Nanobody changes against a YARHG domain-containing protein

The site on this YARHG domain-containing protein, from a Gammaproteobacteria bacterium, posed a problem of mixed chemistry. Its helices displayed aromatic and aliphatic side chains close to several carboxylates, and a neighboring loop exposed polar backbone groups. A binder had to cover the nonpolar surface while leaving the charged and polar groups either paired or in water.

Target sequence: MNIPISVSECEQIGRFHYLLASGHYNGDGQMTAVEKKEFFIDARHWFERAYVYGGSDFSRRYTKICEEHIAELNKKCRPAPALYAVQTNA

Starting nanobody: QVQLVESGGGLVQAGGSLRLSCAASGYTGSIYLFGWFRQAPGKEREGVAAMRLGSGRTLYADSVKGRFTISRDKGKNTVYLQMDSLKPEDTATYYCAALAETLGGQPTVHWGQGTQVTVSS

Backbone model:
Amino acid sequence: MNIPISVSECEQIGRFHYLLASGHYNGDGQMTAVEKKEFFIDARHWFERAYVYGGSDFSRRYTKICEEHIAELNKKCRPAPALYAVQTNA
Amino acid sequence: QVQLVESGGGLVQAGGSLRLSCAASGYTGSIYLFGWFRQAPGKEREGVAAMRLGSGRTLYADSVKGRFTISRDKGKNTVYLQMDSLKPEDTATYYCAALAETLGGQPTVHWGQGTQVTVSS
């Protein structure tokens, strides 16, 4: 039997990822921003599920907060540039 | 249900070292991710270190990078935080948390009760 995941469980998983993403991490610019973005994407996923399943205002707000962080980090995360694109004779 | 028990906290002088342990028990599925967090009085809980168990990839907060090391004992589902060169600002309650999956494939998060670390000058 596949037991449905509760709103509370979705929120706890979201909070876990959010707390990790919210830390200040030092690394090369692309690696650190990519790691932080991955955690915010996972947090957003679980908060969104909690909102969709149960209408949680907390989870709706944190879905939006995660989206804002992801958008900001997208400005900092550049794809691995050029190695694949260079093979097309730039 | 998964139970996480932290140990290894205590009082230590600045410059000293402690090793925290987080022992996981009572689970029947797989644990994907361990995280160490801390909360000082009057402050919000913050991430300190994390490890993805599949890849072994680790992540450290800027404030502890180079001083703290997360590691794992694969045979015991125990995660460690080696804390070296401790500073008074590292004083906090330290928590471990785990993202796990039940045998039915349902993800769950579990938090430990916390262990106190106090760093005196």

All structures and outcomes described here were predictions from a model, and none was checked by experiment. Residues were numbered sequentially along each chain, without an antibody numbering scheme. Each candidate was built on the best design so far, called the reference, and compared with it.

The first candidate was F34M+R52V. F34 in CDR1 had only grazed target F16, while R52 in CDR2 had formed a salt bridge with target D42. The prediction was that these changes would compromise binding. No reliable pose emerged. Losing the charge pair was a plausible cause, although the two changes were not separated.

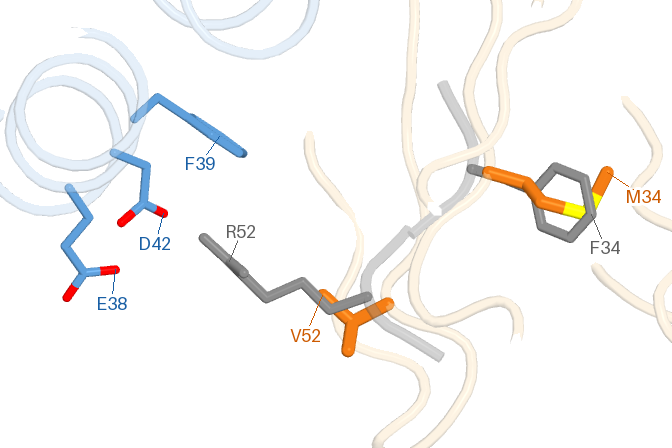
R52V and F34M laid onto the earlier pose near target E38, F39 and D42, with old side chains gray, new ones orange and target residues blue. These views use one predicted model apiece and draw its polar contacts as dashes; the text follows the consensus of the predictions, so the two can differ.

R52Q+P107A replaced the same arginine along with a CDR3 proline that had rested against target I5, I13 and W46. In the model, this variant performed worse than the reference. Its placement was uncertain. Glutamine lacks the charge and alanine offers less surface than the proline ring, so either could have contributed.

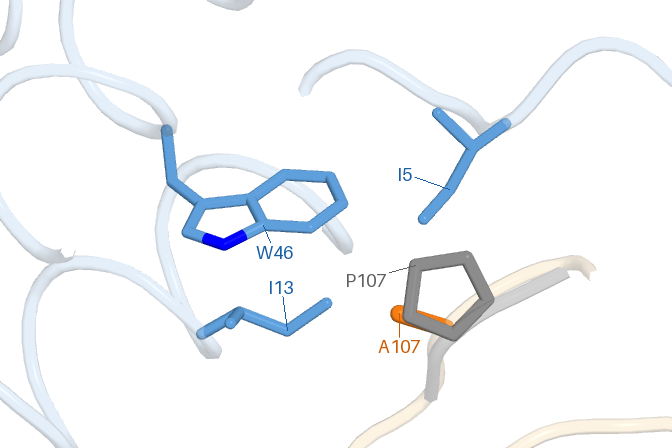
P107A beside target I5, I13 and W46.

R57L+A97K changed a CDR2 arginine paired with target E35 and a CDR3 alanine lying against target F16. With these changes, the binder was expected to bind less avidly. There was no dependable complex to inspect, but a long, charged lysine may have been hard to fit where a methyl group had met an aromatic ring.

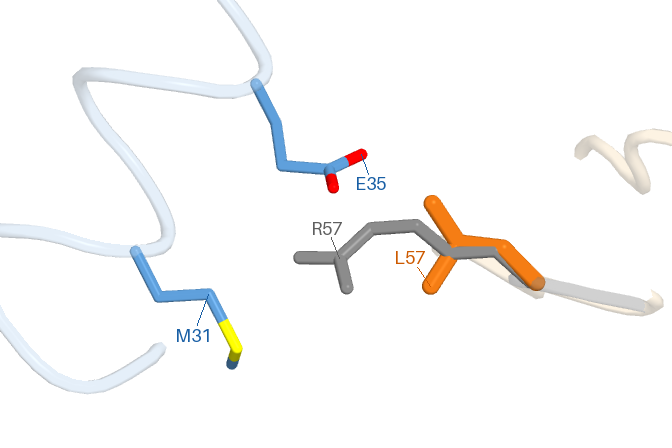
R57L laid onto the earlier pose near target M31 and E35.

A50I+R57K+L99I altered three contacts: A50 with target L20, R57 with target E35, and L99 with target I13 and F16. The computed outcome was a binder likely looser than the reference. The model settled on no clear pose. Each change kept its chemical class, which suggested a problem of shape, perhaps crowding by a branched isoleucine.

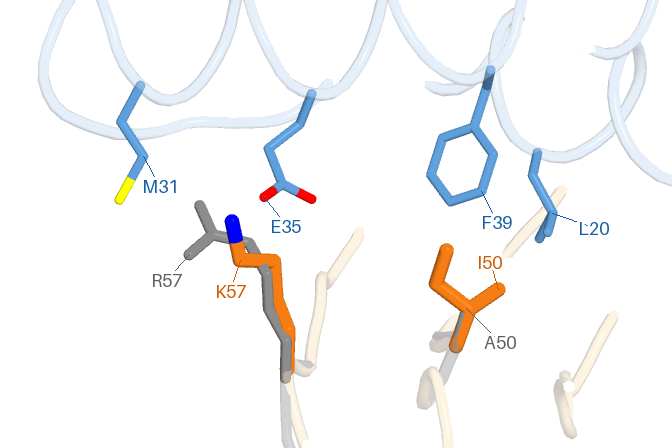
R57K and A50I laid onto the earlier pose near target L20, M31, E35 and F39.

R57D reversed the charge of the residue that had paired with target E35. Binding was predicted to be essentially untouched, and the starting design remained the reference. D57 held no steady contact. Binder Y60 gained a backbone hydrogen bond with target N26, and binder L99 moved from target I13 to H17. The salt bridge seemed dispensable in this pose, or else these adjustments offset its loss.

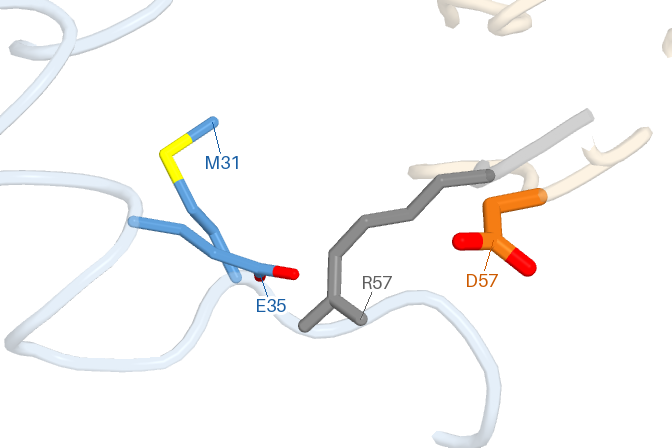
R57D with target M31 and E35.

G54R+V109S changed a CDR2 glycine with no stable contact and a CDR3 valine that had leaned on target Q12, I13 and F16. This variant performed far better than the reference in the model, and both changes were carried forward. S109 hydrogen-bonded to target E9, R54 found no steady partner, and the pose shifted. Binder Y32 now engaged target H17 and D42, while binder L33 eased off target F16 and binder F37 left target L19 and L20. The gain may have come from this reseating as a whole, and neither change could be credited alone.

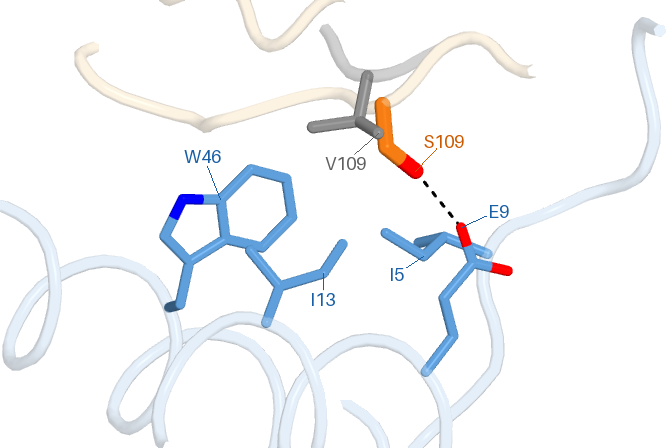
V109S near target I5, E9, I13 and W46, with the old binder laid onto the new pose.

P107Y replaced a proline that now lay against target H45 and W46, with its backbone hydrogen-bonded to target R49. With this change, the binder was expected to bind far less avidly. Y107 touched target W46 and R49, but the backbone bond was gone. So were hydrogen bonds from binder G47, R57 and D62 to target Y25, D28 and N26, respectively, although binder H110 reached target N2. In this setting the larger ring may have tilted the binder away from the target loop.

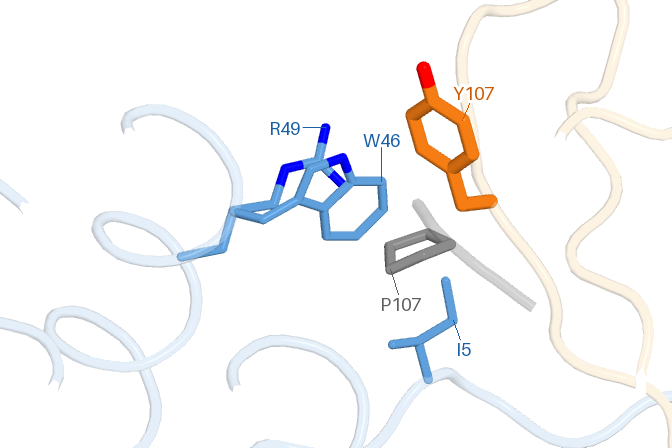
P107Y near target I5, W46 and R49, with the old binder laid onto the new pose.

L59T changed a CDR2 leucine nestled among target L20, Y25, N26, M31 and F39. The predicted outcome was a much looser binder. No trustworthy pose was found. Threonine is shorter and more polar, and probably could not fill this largely hydrophobic pocket.

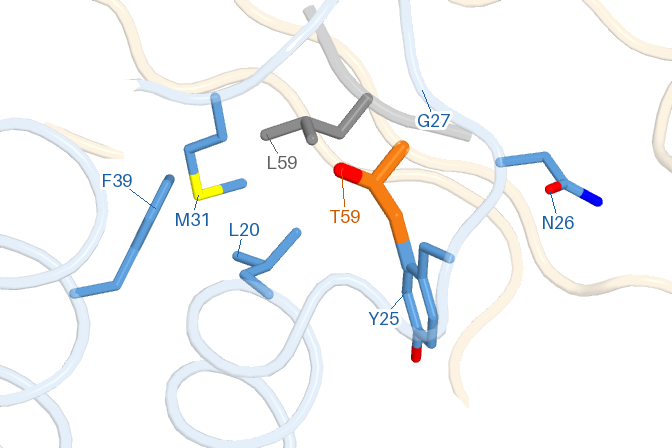
L59T among target L20, Y25, N26, M31 and F39.

Q106E+P107Y replaced a glutamine hydrogen-bonded to target R49 and the proline on target H45 and W46. The model indicated that binding would be severely compromised, and it gave no firm placement. Glutamate could in principle pair with the target arginine, but it evidently did not rescue the tyrosine.

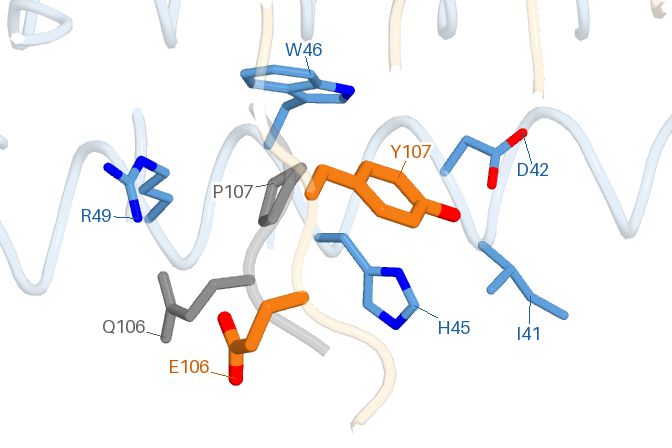
P107Y and Q106E laid onto the earlier pose near target D42, H45, W46 and R49.

R57L+L59P changed the pocket leucine together with R57, which by now both paired with target E35 and hydrogen-bonded to the backbone of target D28, G29 and Q30. The variant's computed performance was far worse than that of the reference. L57 touched only target F39, and P59 kept only target L20 and Y25. Binder Y60, D62 and K65 all lost hold of target N26. Leucine cannot supply arginine's hydrogen bonds, and proline may have distorted the strand as well as underfilling the pocket.

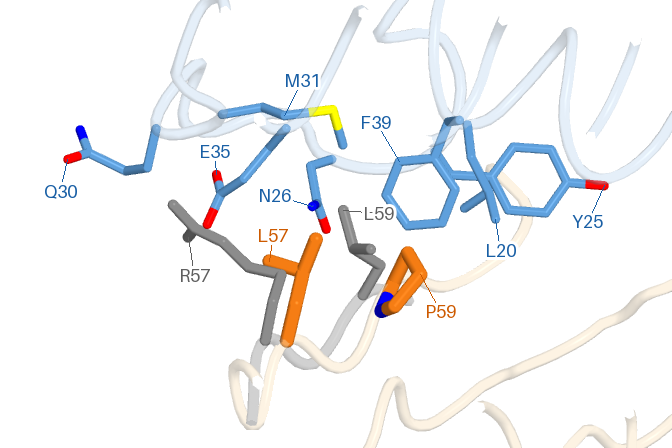
R57L and L59P with target L20, Y25, N26, Q30, M31, E35 and F39.

T108N changed a CDR3 threonine that had just brushed target W46. The binder was expected to bind about as before, and the change was not kept. N108 made only glancing contact with target N2, W46 and R49, consistent with a position at the rim.

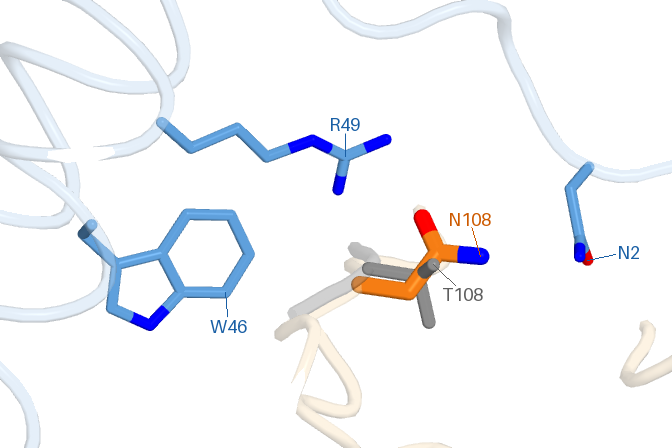
T108N near target N2, W46 and R49.

S109D replaced the serine hydrogen-bonded to target E9. The modelled outcome was a binder far looser than the reference. Its pose was unresolved, but repulsion between the new carboxylate and the target glutamate was a likely explanation.

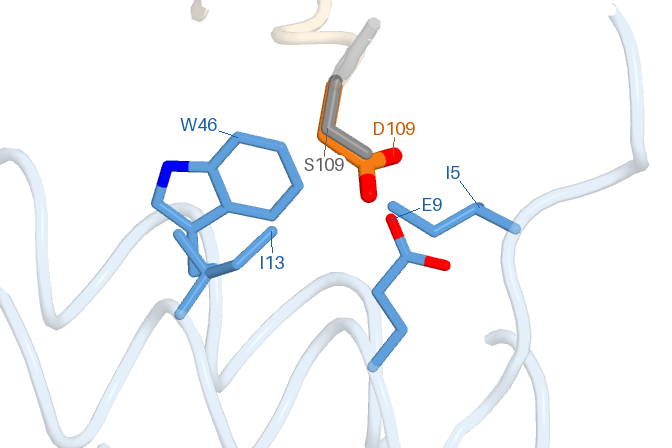
S109D laid onto the earlier pose near target I5, E9, I13 and W46.

L59I+P107Q changed the leucine in the pocket around target Y25 and F39, and the proline on target H45 and W46. These changes were predicted to compromise binding heavily, and the binder could not be placed with confidence. Isoleucine branches nearer the backbone and may have fitted the pocket poorly, while glutamine gave up the proline's rigidity. Their shares of the loss were unknown.

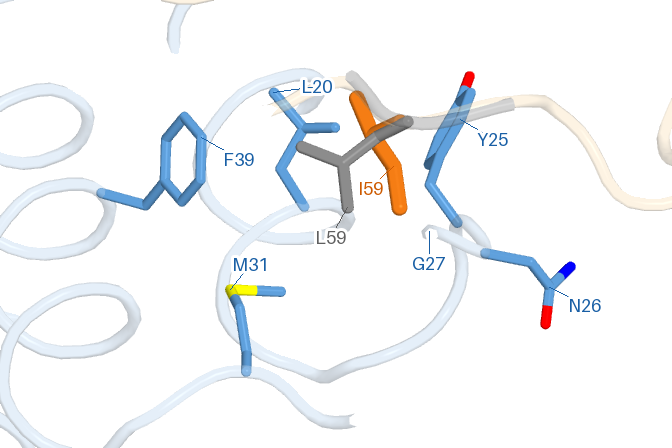
L59I laid onto the earlier pose among target L20, Y25, N26, M31 and F39.

L33M+P107Y+T108N changed the same proline, the threonine near target W46, and a CDR1 leucine that had skimmed target F16, H17, L20 and F39. In the model, the variant performed on par with the reference, which was retained. M33 settled against target F16, H17 and L20, while binder Y32 lost its packing with target H17. Y107 lay against target D42, H45 and W46, hydrogen-bonded to that aspartate and kept the backbone bond to target R49, which N108 also bonded. The tyrosine's fit apparently depended on one or both accompanying changes.

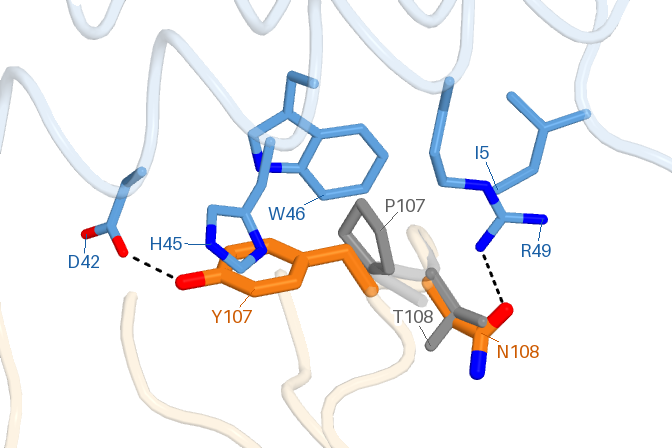
P107Y and T108N with target D42, H45, W46 and R49.

L99F replaced a CDR3 leucine in contact with target I13 and W46. With this change, the binder was predicted to bind more avidly, and it became the reference. F99 lay against target I13 and H17, binder L33 closed onto target H17 and F39, and binder S109 traded its bond to target E9 for contact with target W46. Binder A50 left target F16, and binder E101 moved away from the like-charged target D42. The broader ring probably covered this helix face more fully.

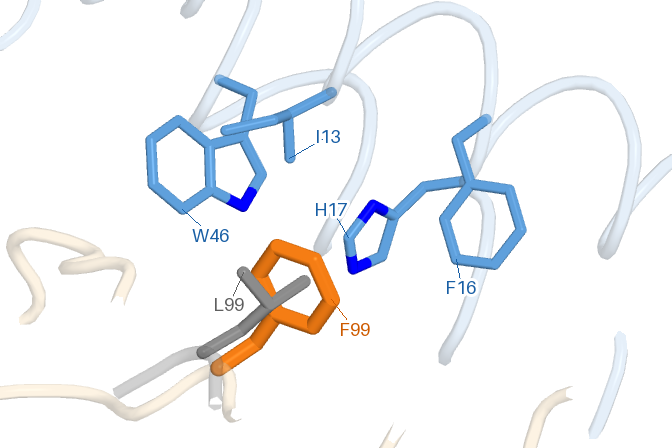
L99F with target I13, F16, H17 and W46.

G29S changed a CDR1 glycine that had no lasting contact with the target. The computed outcome was a binder likely on par with the reference, and glycine stayed. Serine found no partner either, presumably because the position lay outside the interface.

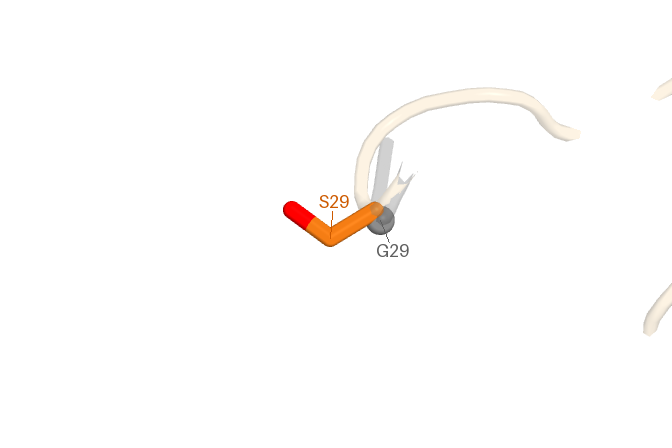
G29S, with no target residue close enough to be drawn.

Q106H replaced a glutamine that by now only just reached target R49. The prediction left binding about unchanged, and the change was dropped. H106 lay against target R49 and hydrogen-bonded to it, but binder E101 again approached target D42. The two effects may have cancelled.

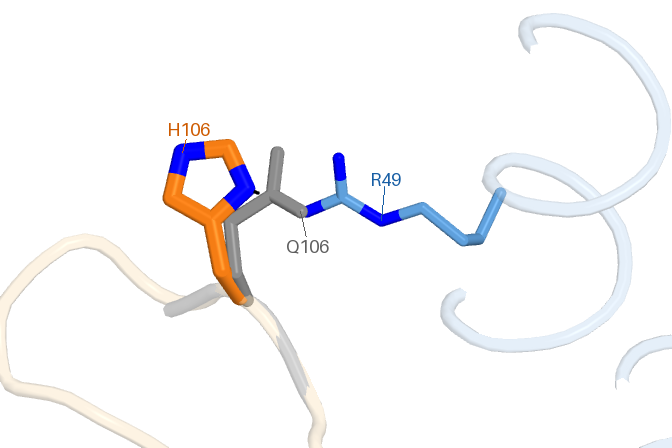
Q106H beside target R49.

S55T+P107Y+T108N changed a CDR2 serine that had grazed target E35, the proline on target H45 and W46, and the threonine at the edge of target W46 and R49. This variant performed better than the reference in the model and replaced it. Y107 again hydrogen-bonded to target D42, covered target D42, H45 and W46, and kept its backbone bond to target R49. T55 and N108 made only light contact. Binder R54 gained a salt bridge with target E38, although binder E101 sat near target D42. Both candidates that tolerated Y107 carried N108, which suggested that asparagine helped seat the ring, but that pair was never tested alone.

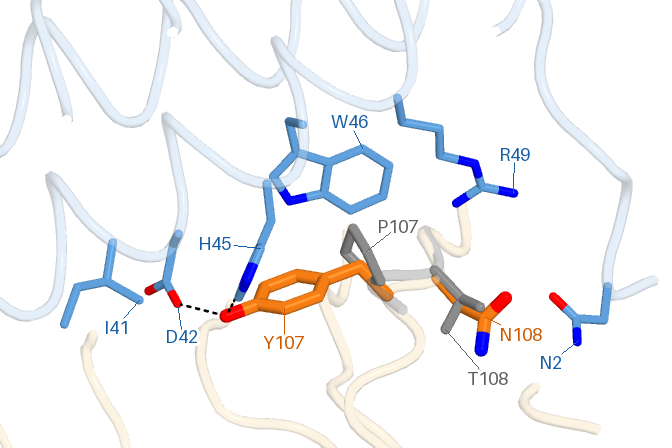
P107Y and T108N with target I41, D42, H45, W46 and R49.

R52Y+S109G changed an arginine that had bridged target E38 and D42 while resting on target F39, and the serine against target W46. With these changes, the binder was expected to bind less avidly, and neither was kept. Y52 hydrogen-bonded to target D42 and the backbone of target E38 and F39, and G109 made a backbone bond with target I5. However, binder R54 lost its salt bridge and binder L33 lost target H17 and F39. Neutral hydrogen bonds probably substituted poorly for charge pairs on this acidic patch, though glycine may also have loosened CDR3.

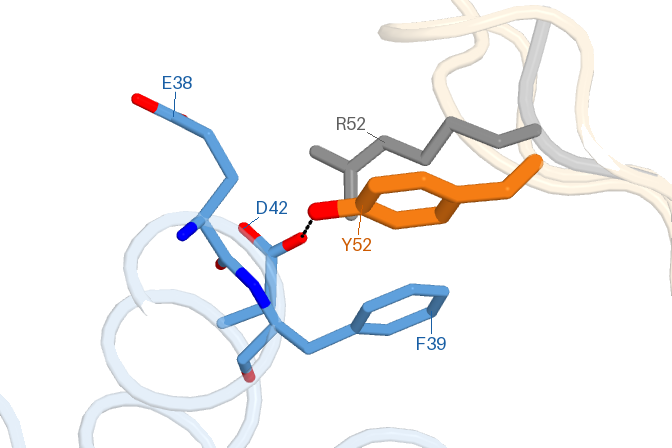
R52Y with target E38, F39 and D42.

The best design overall carried G54R+S55T+L99F+P107Y+T108N+V109S. It was predicted to be far better than the starting nanobody, and its interface was modelled with confidence.

Final sequence: QVQLVESGGGLVQAGGSLRLSCAASGYTGSIYLFGWFRQAPGKEREGVAAMRLRTGRTLYADSVKGRFTISRDKGKNTVYLQMDSLKPEDTATYYCAAFAETLGGQYNSHWGQGTQVTVSS

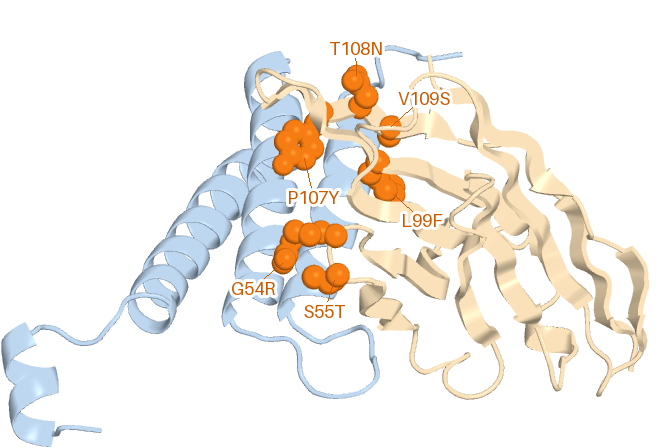
The whole final complex, with the target pale blue, the binder pale orange and the side chains that differ from the start as orange spheres.

The predictions favored a positively charged CDR2 facing the target's acidic helix. Binder R52 paired with target E38 and D42, and binder R54 with target E38. Binder R57, replaceable in the starting pose, came to hold both target E35 and the adjacent loop backbone. Leucine was favored at binder position 59, in the pocket of target L20, Y25, M31 and F39, with framework residues G47, Y60 and D62 hydrogen-bonding to the target loop beside it.

Along the target's more aromatic surface, the predictions favored phenylalanine at binder position 99 against target I13, F16 and H17, supported by binder Y32, L33, F37 and W111. A small, neutral serine suited position 109. Tyrosine at 107 suited target D42, H45 and W46, but only in designs that also had N108 and a further change. The predictions argued against an acid at 109 and against Y107 alone. They also disfavored every candidate that replaced R52 or L59, although only L59T isolated either position.